# A minibinder on the FAD-binding domain of NADH-cytochrome b5 reductase 1

The surface covered by this 66-residue helical minibinder lay on the FR-type FAD-binding domain of human NADH-cytochrome b5 reductase 1. It ran from a group of strands to neighbouring loops and the start of a helix.

Target sequence: NEKYLLRLLDKTTVSHNTKRFRFALPTAHHTLGLPVGKHIYLSTRIDGSLVIRPYTPVTSDEDQGYVDLVIKVYLKGVHPKFPEGGKMSQYLDSLKVGDVVEFRGPSGLLTYT

Starting binder: QPPKLNYDQGKDALAFLFDGDLDEKEILDFVRENASEEAMEALLEYVRDLFKEIYEIIYEIEGIND

Backbone model:
Amino acid sequence: NEKYLLRLLDKTTVSHNTKRFRFALPTAHHTLGLPVGKHIYLSTRIDGSLVIRPYTPVTSDEDQGYVDLVIKVYLKGVHPKFPEGGKMSQYLDSLKVGDVVEFRGPSGLLTYT
Amino acid sequence: QPPKLNYDQGKDALAFLFDGDLDEKEILDFVRENASEEAMEALLEYVRDLFKEIYEIIYEIEGIND
Repeated sequence: NEKYLLRLLDKTTVSHNTKRFRFALPTAHHTLGLPVGKHIYLSTRIDGSLVIRPYTPVTSDEDQGYVDLVIKVYLKGVHPKFPEGGKMSQYLDSLKVGDVVEFRGPSGLLTYT
Repeated sequence: QPPKLNYDQGKDALAFLFDGDLDEKEILDFVRENASEEAMEALLEYVRDLFKEIYEIIYEIEGIND
């Protein structure tokens, strides 16, 4: 796997519990090519613990310079089975434009055109 | 008894569980308890493949392979 540090460009509400997160690829000429059946992984530390979660982007190799994730946010106190909510989704929901997130993916994930 | 999950339904349910604090065994147990006979092996393999990647990433970041 390869590490990418990508900056949040935009965060848009899609529904009451779902947001679209747009991240900048390293340059405007990069595209993200994800093989069928593969995932990207976001990683961060939350309260000292490493948290890693798989996602499938909604964008493709036709989208130059950015990658979008559509993610349901699981808030604390809403789901009885998960009283603390979703660790990664709440972390992502707390981000501000310009914040950087670590992405991991297969070799050759990004293509420069 | 609740209806068993097909492959696509299972993947949707797993997205929710990954966001919780469940480990690989707990997620595999969920699949064993809830997947249809037709989807069982595919969903188990899907979970194992995801955790294999997660363990490789953990090893790269911390040098620990769990």

On the strands, the target presented Y41, L50, I52 and P54, bordered by H39, R45 and R104, and binder helix 3 lay across them. The end of binder helix 1 met the target's aromatic loop residues Y74, H79 and F82 and the segment from G86 to S89. All structures and binding outcomes described here were computed, and none was measured experimentally. Each candidate was made from the best design so far, called the template, and compared with it.

## The end of helix 3 and the target's arginines

At first look, I61E seemed to hurt predicted binding. Binder I61 had rested against target L50 and R104. The glutamate kept both neighbours and formed salt bridges with target K3 and R104, but it also approached the like charge of E102. Meanwhile binder E60 lost its bridge to R104, and binder I58 and E62 lost some packing. The new ion pairs apparently did not repay these costs.

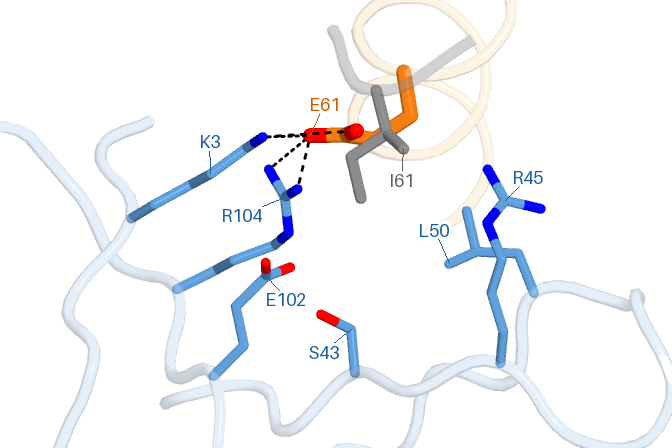
Binder substitution I61E is shown near target K3, L50, E102 and R104, with the old side chain gray, the new one orange and target residues blue. Each close-up shows one of several predicted models, with close polar atoms joined by dashes; a bond that most other predictions lack is treated as absent in the text.

After E60Q and I61R together, the modelled interface was plausibly less stable. Binder R61 paired with target E102 but sat close to the positive R45 and R104. Binder Q60 made a hydrogen bond to R104, replacing the glutamate's salt bridge there and its hydrogen bond to target N1. Binder I54 and I58 also came away from target I52. The substitutions were not separated, but this mixed patch seemed to confront either charge at position 61 with a repulsive neighbour.

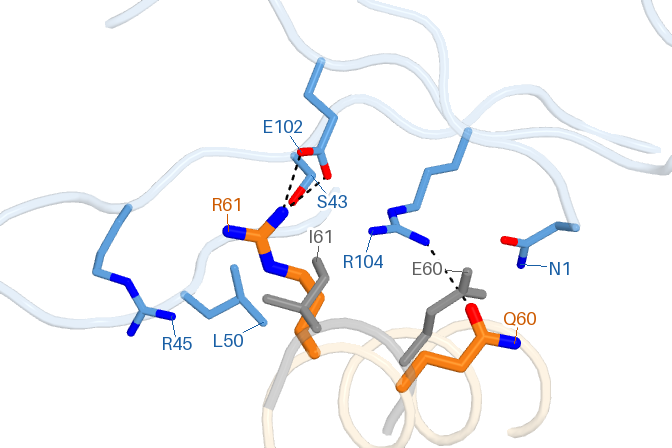
Binder substitutions E60Q and I61R appear with target N1, R45, L50, E102 and R104.

Swapped into the template, I61W severely impaired predicted binding. This candidate could not be placed reliably on the target, so its contacts were unknown. The indole may have been too large for the space that isoleucine occupied beside target L50 and R104.

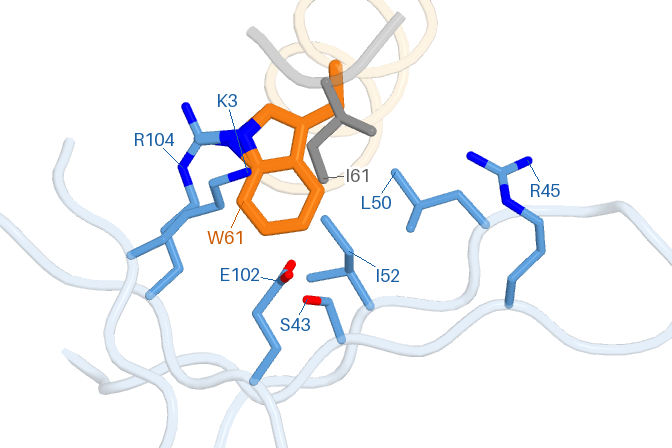
Binder substitution I61W is drawn among target R45, L50, I52, E102 and R104.

Candidate E62D behaved in the prediction as a binder roughly equivalent to the template. Although shorter by a methylene group, aspartate preserved both the salt bridge to target R45 and the contact with target L50. The starting design remained the template.

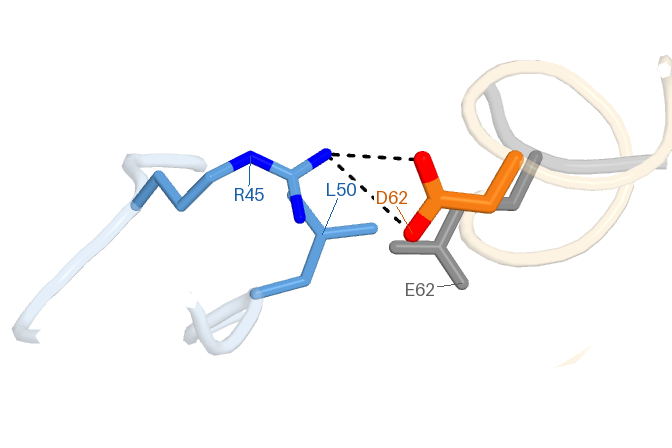
Binder substitution E62D is shown beside target R45 and L50.

## The end of helix 1 and the aromatic loop

According to the prediction, D19W with D21Y made the binder worse at holding the target. Binder D19 had hydrogen-bonded to target K87 and S89 at the start of a helix, where exposed backbone amides commonly welcome a carboxylate, and binder D21 had formed a salt bridge with K87. In the candidate the binder shifted: W19 lay against target P54 with a backbone hydrogen bond to R53, Y21 covered target Y74, F82, G85 and G86, and binder F16 left Y74 and F82. The new aromatic packing probably failed to replace the polar anchoring.

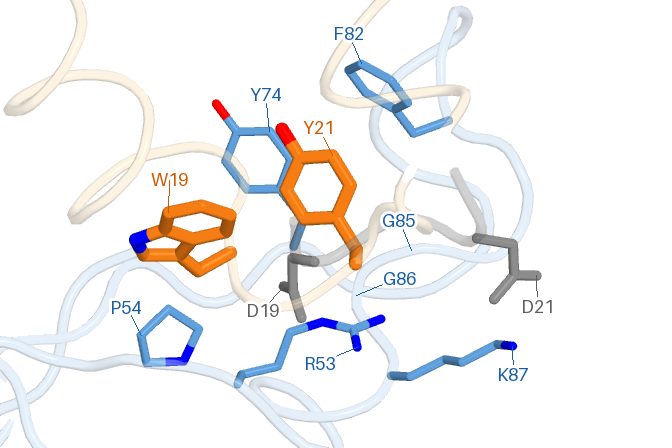
Binder substitutions D19W and D21Y appear with target R53, P54, Y74, F82 and K87.

The effect of D19Q on computed binding, judged against the template, was about neutral. Glutamine gave up the hydrogen bonds to target K87 and the S89 side chain, but still reached Y74 and the S89 backbone, and added a hydrogen bond to target Y55. Binder E53 also gained polar contacts with target K38 and Y41. Gains and losses may have balanced, and D19 was retained.

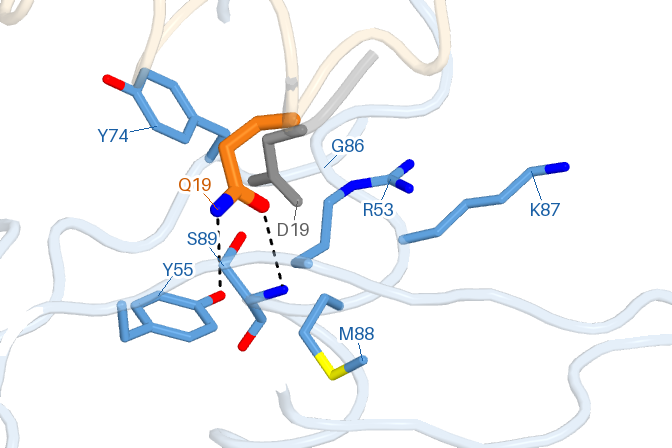
Binder substitution D19Q is shown with target Y55, Y74, K87 and S89.

A first reading of G20A suggested that it helped predicted binding. The binder's glycine had only grazed target F82, whereas alanine packed against it, and neighbouring binder D19 gained a hydrogen bond to the backbone of target K87. The methyl group plausibly filled a small gap and may also have steadied helix 1. G20A entered the template.

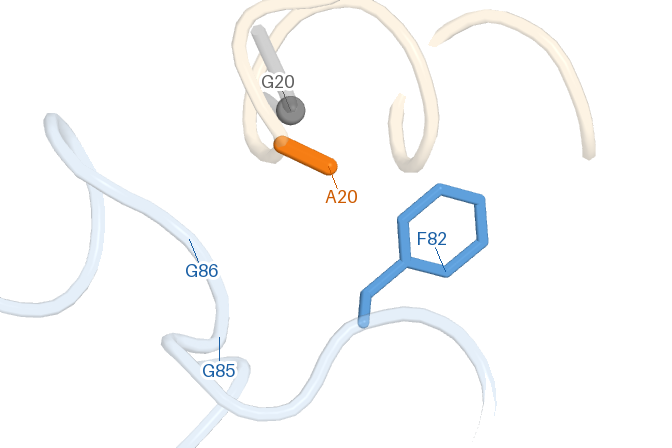
Binder substitution G20A is drawn beside target F82, G85 and G86.

With F16W, the computed interface was plausibly less stable than that of the new template. Tryptophan met target Y74, H79 and F82, just as phenylalanine had. Elsewhere binder D19 and E53 gained salt bridges, while binder I58 lost touch with target L50. These contacts did not clearly explain the decline.

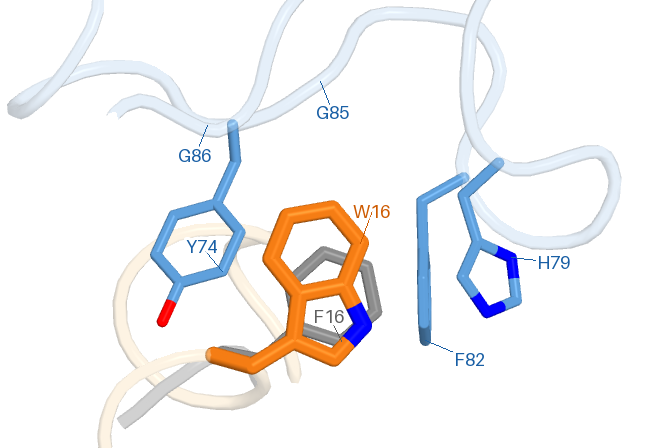
Binder substitution F16W appears with target Y74, H79 and F82.

## Along the target's strands

Introduced together, E60D and E62W left predicted binding essentially unaltered and were not carried forward. Binder D60 kept the salt bridge to target R104 but lost the hydrogen bond to N1. Binder W62 gave up the bridge to target R45 and scarcely reached target L50. That bridge therefore looked dispensable, although new packing elsewhere, against target R53 and N1, may have compensated.

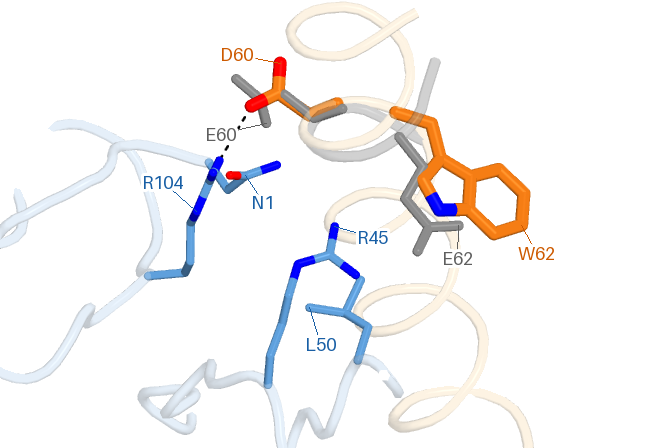
Binder substitutions E60D and E62W are shown with target N1, R45, L50 and R104.

The candidate carrying F18W and E53Y behaved as a compromised binder in the model. In helix 1, W18 preserved the backbone hydrogen bond to target R53 and the contact with P54. In helix 3, Y53 stayed against target Y41, extended to N1 and G105, and hydrogen-bonded to the G105 backbone. The contacts offered no reason for the loss, and neither larger side chain could be blamed alone.

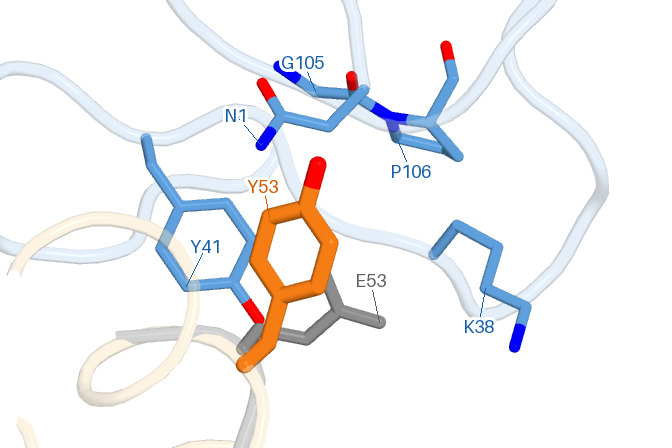
Binder substitution E53Y is drawn with target N1, Y41 and G105.

By the prediction, L50I made the binder better at holding the target. This helix 3 residue had touched target H39, Y41 and P54, and as isoleucine it kept only H39 and P54. The gains appeared at binder D19, which added a salt bridge and a backbone hydrogen bond to target R53 and packed against M88. Branching nearer the backbone may have let the binder seat itself differently. L50I joined G20A in the template.

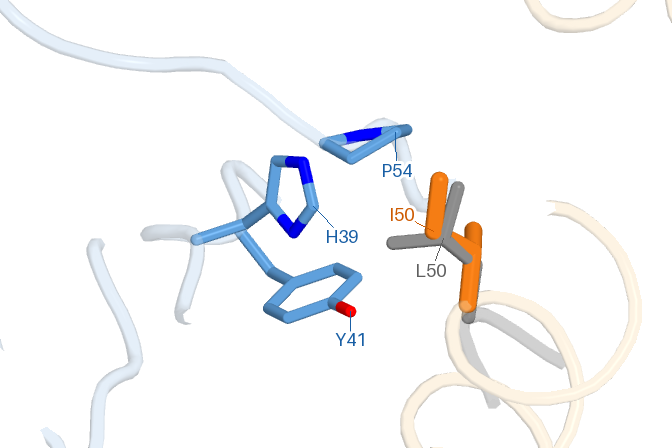
Binder substitution L50I appears beside target H39, Y41 and P54.

Judged against this template, I50V had a roughly neutral effect on modelled binding. Valine, also β-branched, maintained the contacts with target H39 and P54, and binder E53 gained a hydrogen bond to target Y41. The extra carbon of isoleucine thus seemed unnecessary, though the template kept I50.

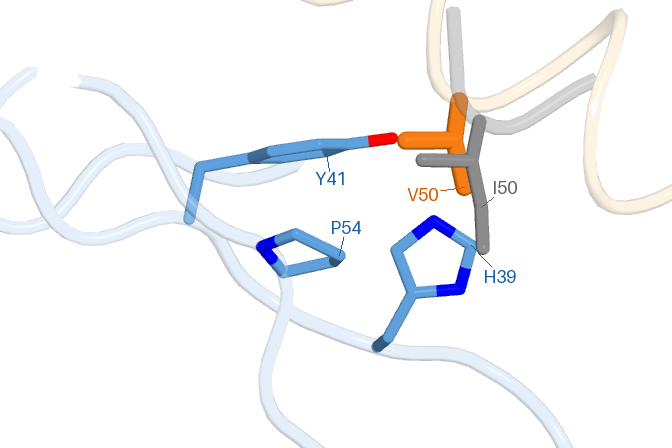
Binder substitution I50V is shown with target H39, Y41 and P54.

## Around target R53 and the aromatic loop

On a quick assessment, F16Y seemed neutral for predicted binding. Tyrosine lay against target Y74, H79 and F82 as phenylalanine had, and its hydroxyl found no hydrogen-bonding partner on the target. The shared ring presumably did the work, and F16 stayed.

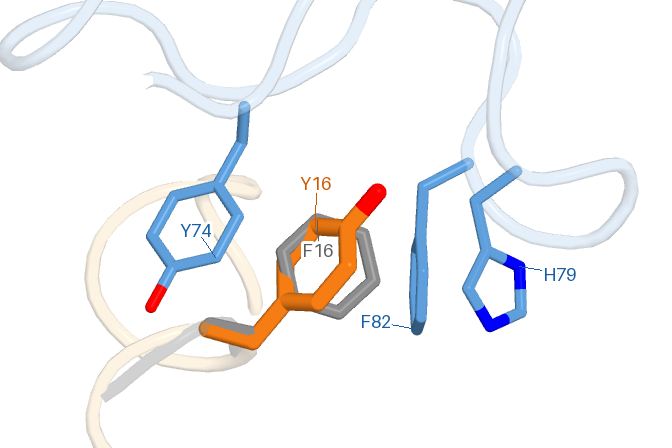
Binder substitution F16Y is drawn among target Y74, H79 and F82.

After F18I and D21G, the interface was predicted to be far more stable. Binder I18 kept the backbone hydrogen bond to target R53 but no longer rested on P54. In the following loop, G21 surrendered the aspartate's salt bridges to target R53 and K87 and only brushed R53. These lost contacts did not explain so large a gain. A smaller side chain at 18 or a more flexible turn at 21 might have relieved strain, but neither was tested alone. Both passed into the template.

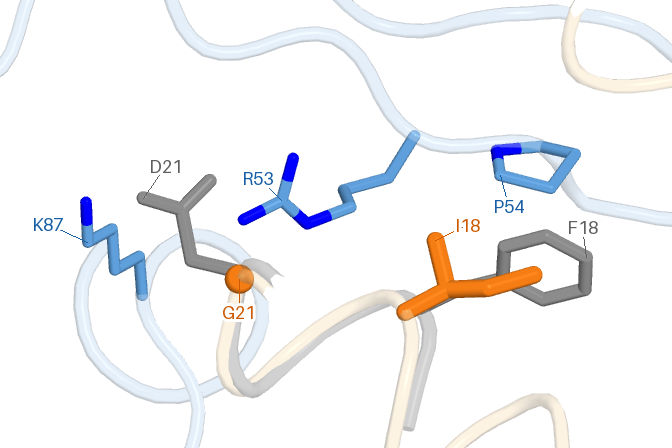
Binder substitutions F18I and D21G appear with target R53, P54 and K87.

Placed in that template, D19T and I50M greatly impaired computed binding, and no dependable bound arrangement emerged. Binder D19 had tied together target R53 and the backbone from K87 to S89, a role that a neutral, branched threonine might fill poorly. Methionine also put a longer, unbranched chain where binder I50 had met target H39 and P54, so either substitution could have been responsible.

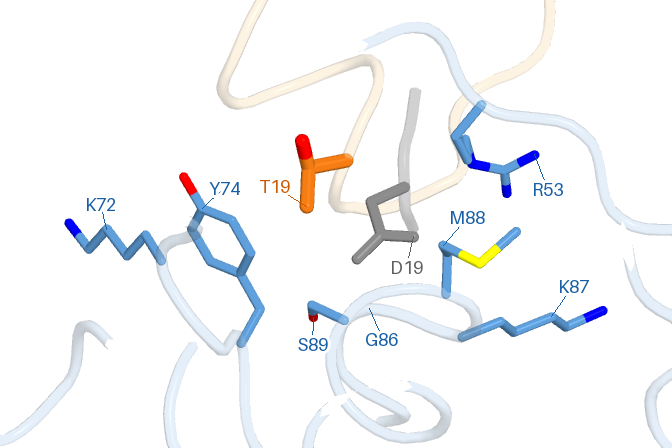
Binder substitution D19T is shown with target R53, Y74, K87, M88 and S89.

The candidate combining F16Y and E53D was modelled as about equivalent to the template and was not adopted. Binder Y16 again kept the aromatic contacts of phenylalanine. Binder D53 stayed against target Y41 and added a hydrogen bond to it, perhaps offsetting the one lost between binder Y46 and target H39.

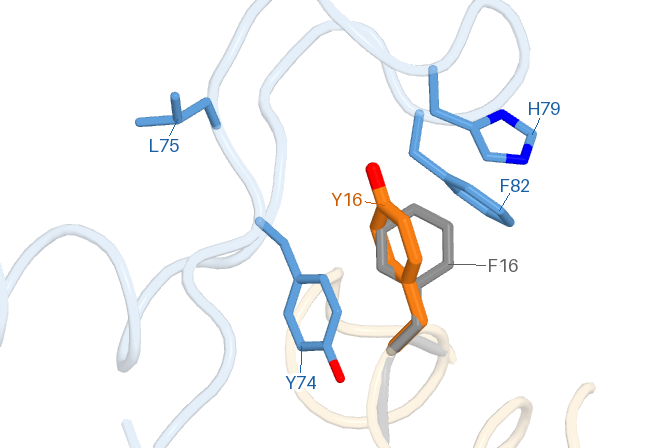
Binder substitution F16Y appears beside target Y74, L75, H79 and F82.

According to the prediction, F16T made the binder far worse at holding the target. Threonine touched and hydrogen-bonded to target Y74 but no longer reached H79 or F82. Although binder I18 gained contact with target P54, binder D19 lost its hold on target R53 and G86. The ring at 16 thus appeared both to cover the aromatic loop and to help position D19.

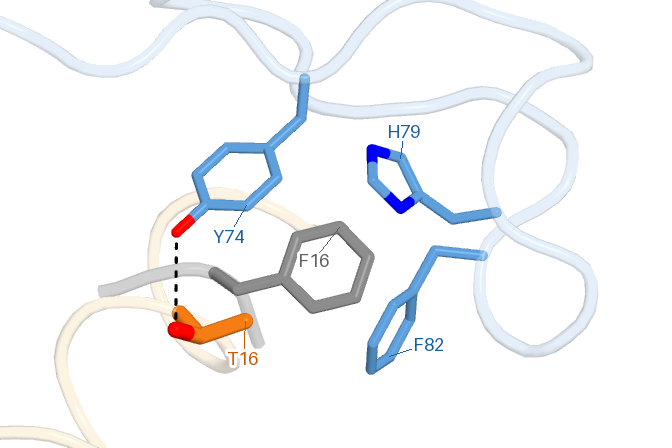
Binder substitution F16T is drawn with target Y74, H79 and F82.

## The interface as a whole

The best design of the series carried F18I, G20A, D21G and L50I. It ranked far above the starting binder in predicted binding, and its interface was modelled with confidence.

Final binder: QPPKLNYDQGKDALAFLIDAGLDEKEILDFVRENASEEAMEALLEYVRDIFKEIYEIIYEIEGIND

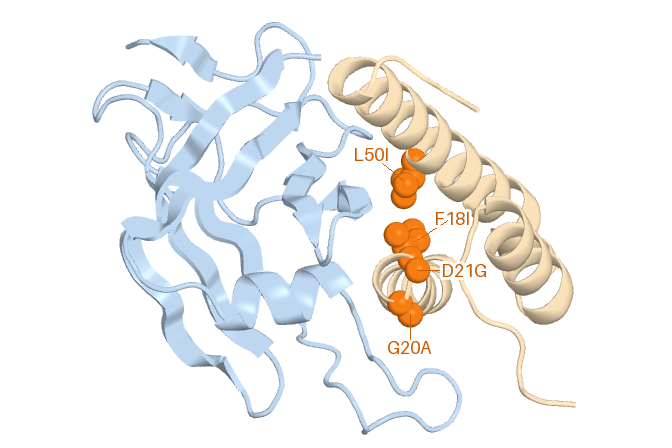
The final complex is shown with the target pale blue, the binder pale orange and the side chains that differ from the start as orange spheres.

In binder helix 1, the predictions favored phenylalanine or tyrosine at 16 against target Y74, H79 and F82, and alanine over glycine at 20 against F82. Aspartate at 19 engaged target R53 and the helix start, with glutamine comparable in the starting design. Isoleucine at 18 and glycine at 21 were favored as a pair.

In binder helix 3, they favored a compact β-branched residue at 50 against target H39 and P54, and isoleucine at 61 beside target L50 and R104. Binder I54, I57 and I58 covered the hydrophobic face of the strands but were never varied, while the acidic positions 60 and 62 tolerated some change.

The predictions argued against charge or great bulk at binder position 61, and against tryptophan or threonine at 16. They also disfavored the pairs D19W with D21Y, F18W with E53Y, and D19T with I50M. On this surface, well-fitted side chains appeared to matter more than added bulk or extra salt bridges.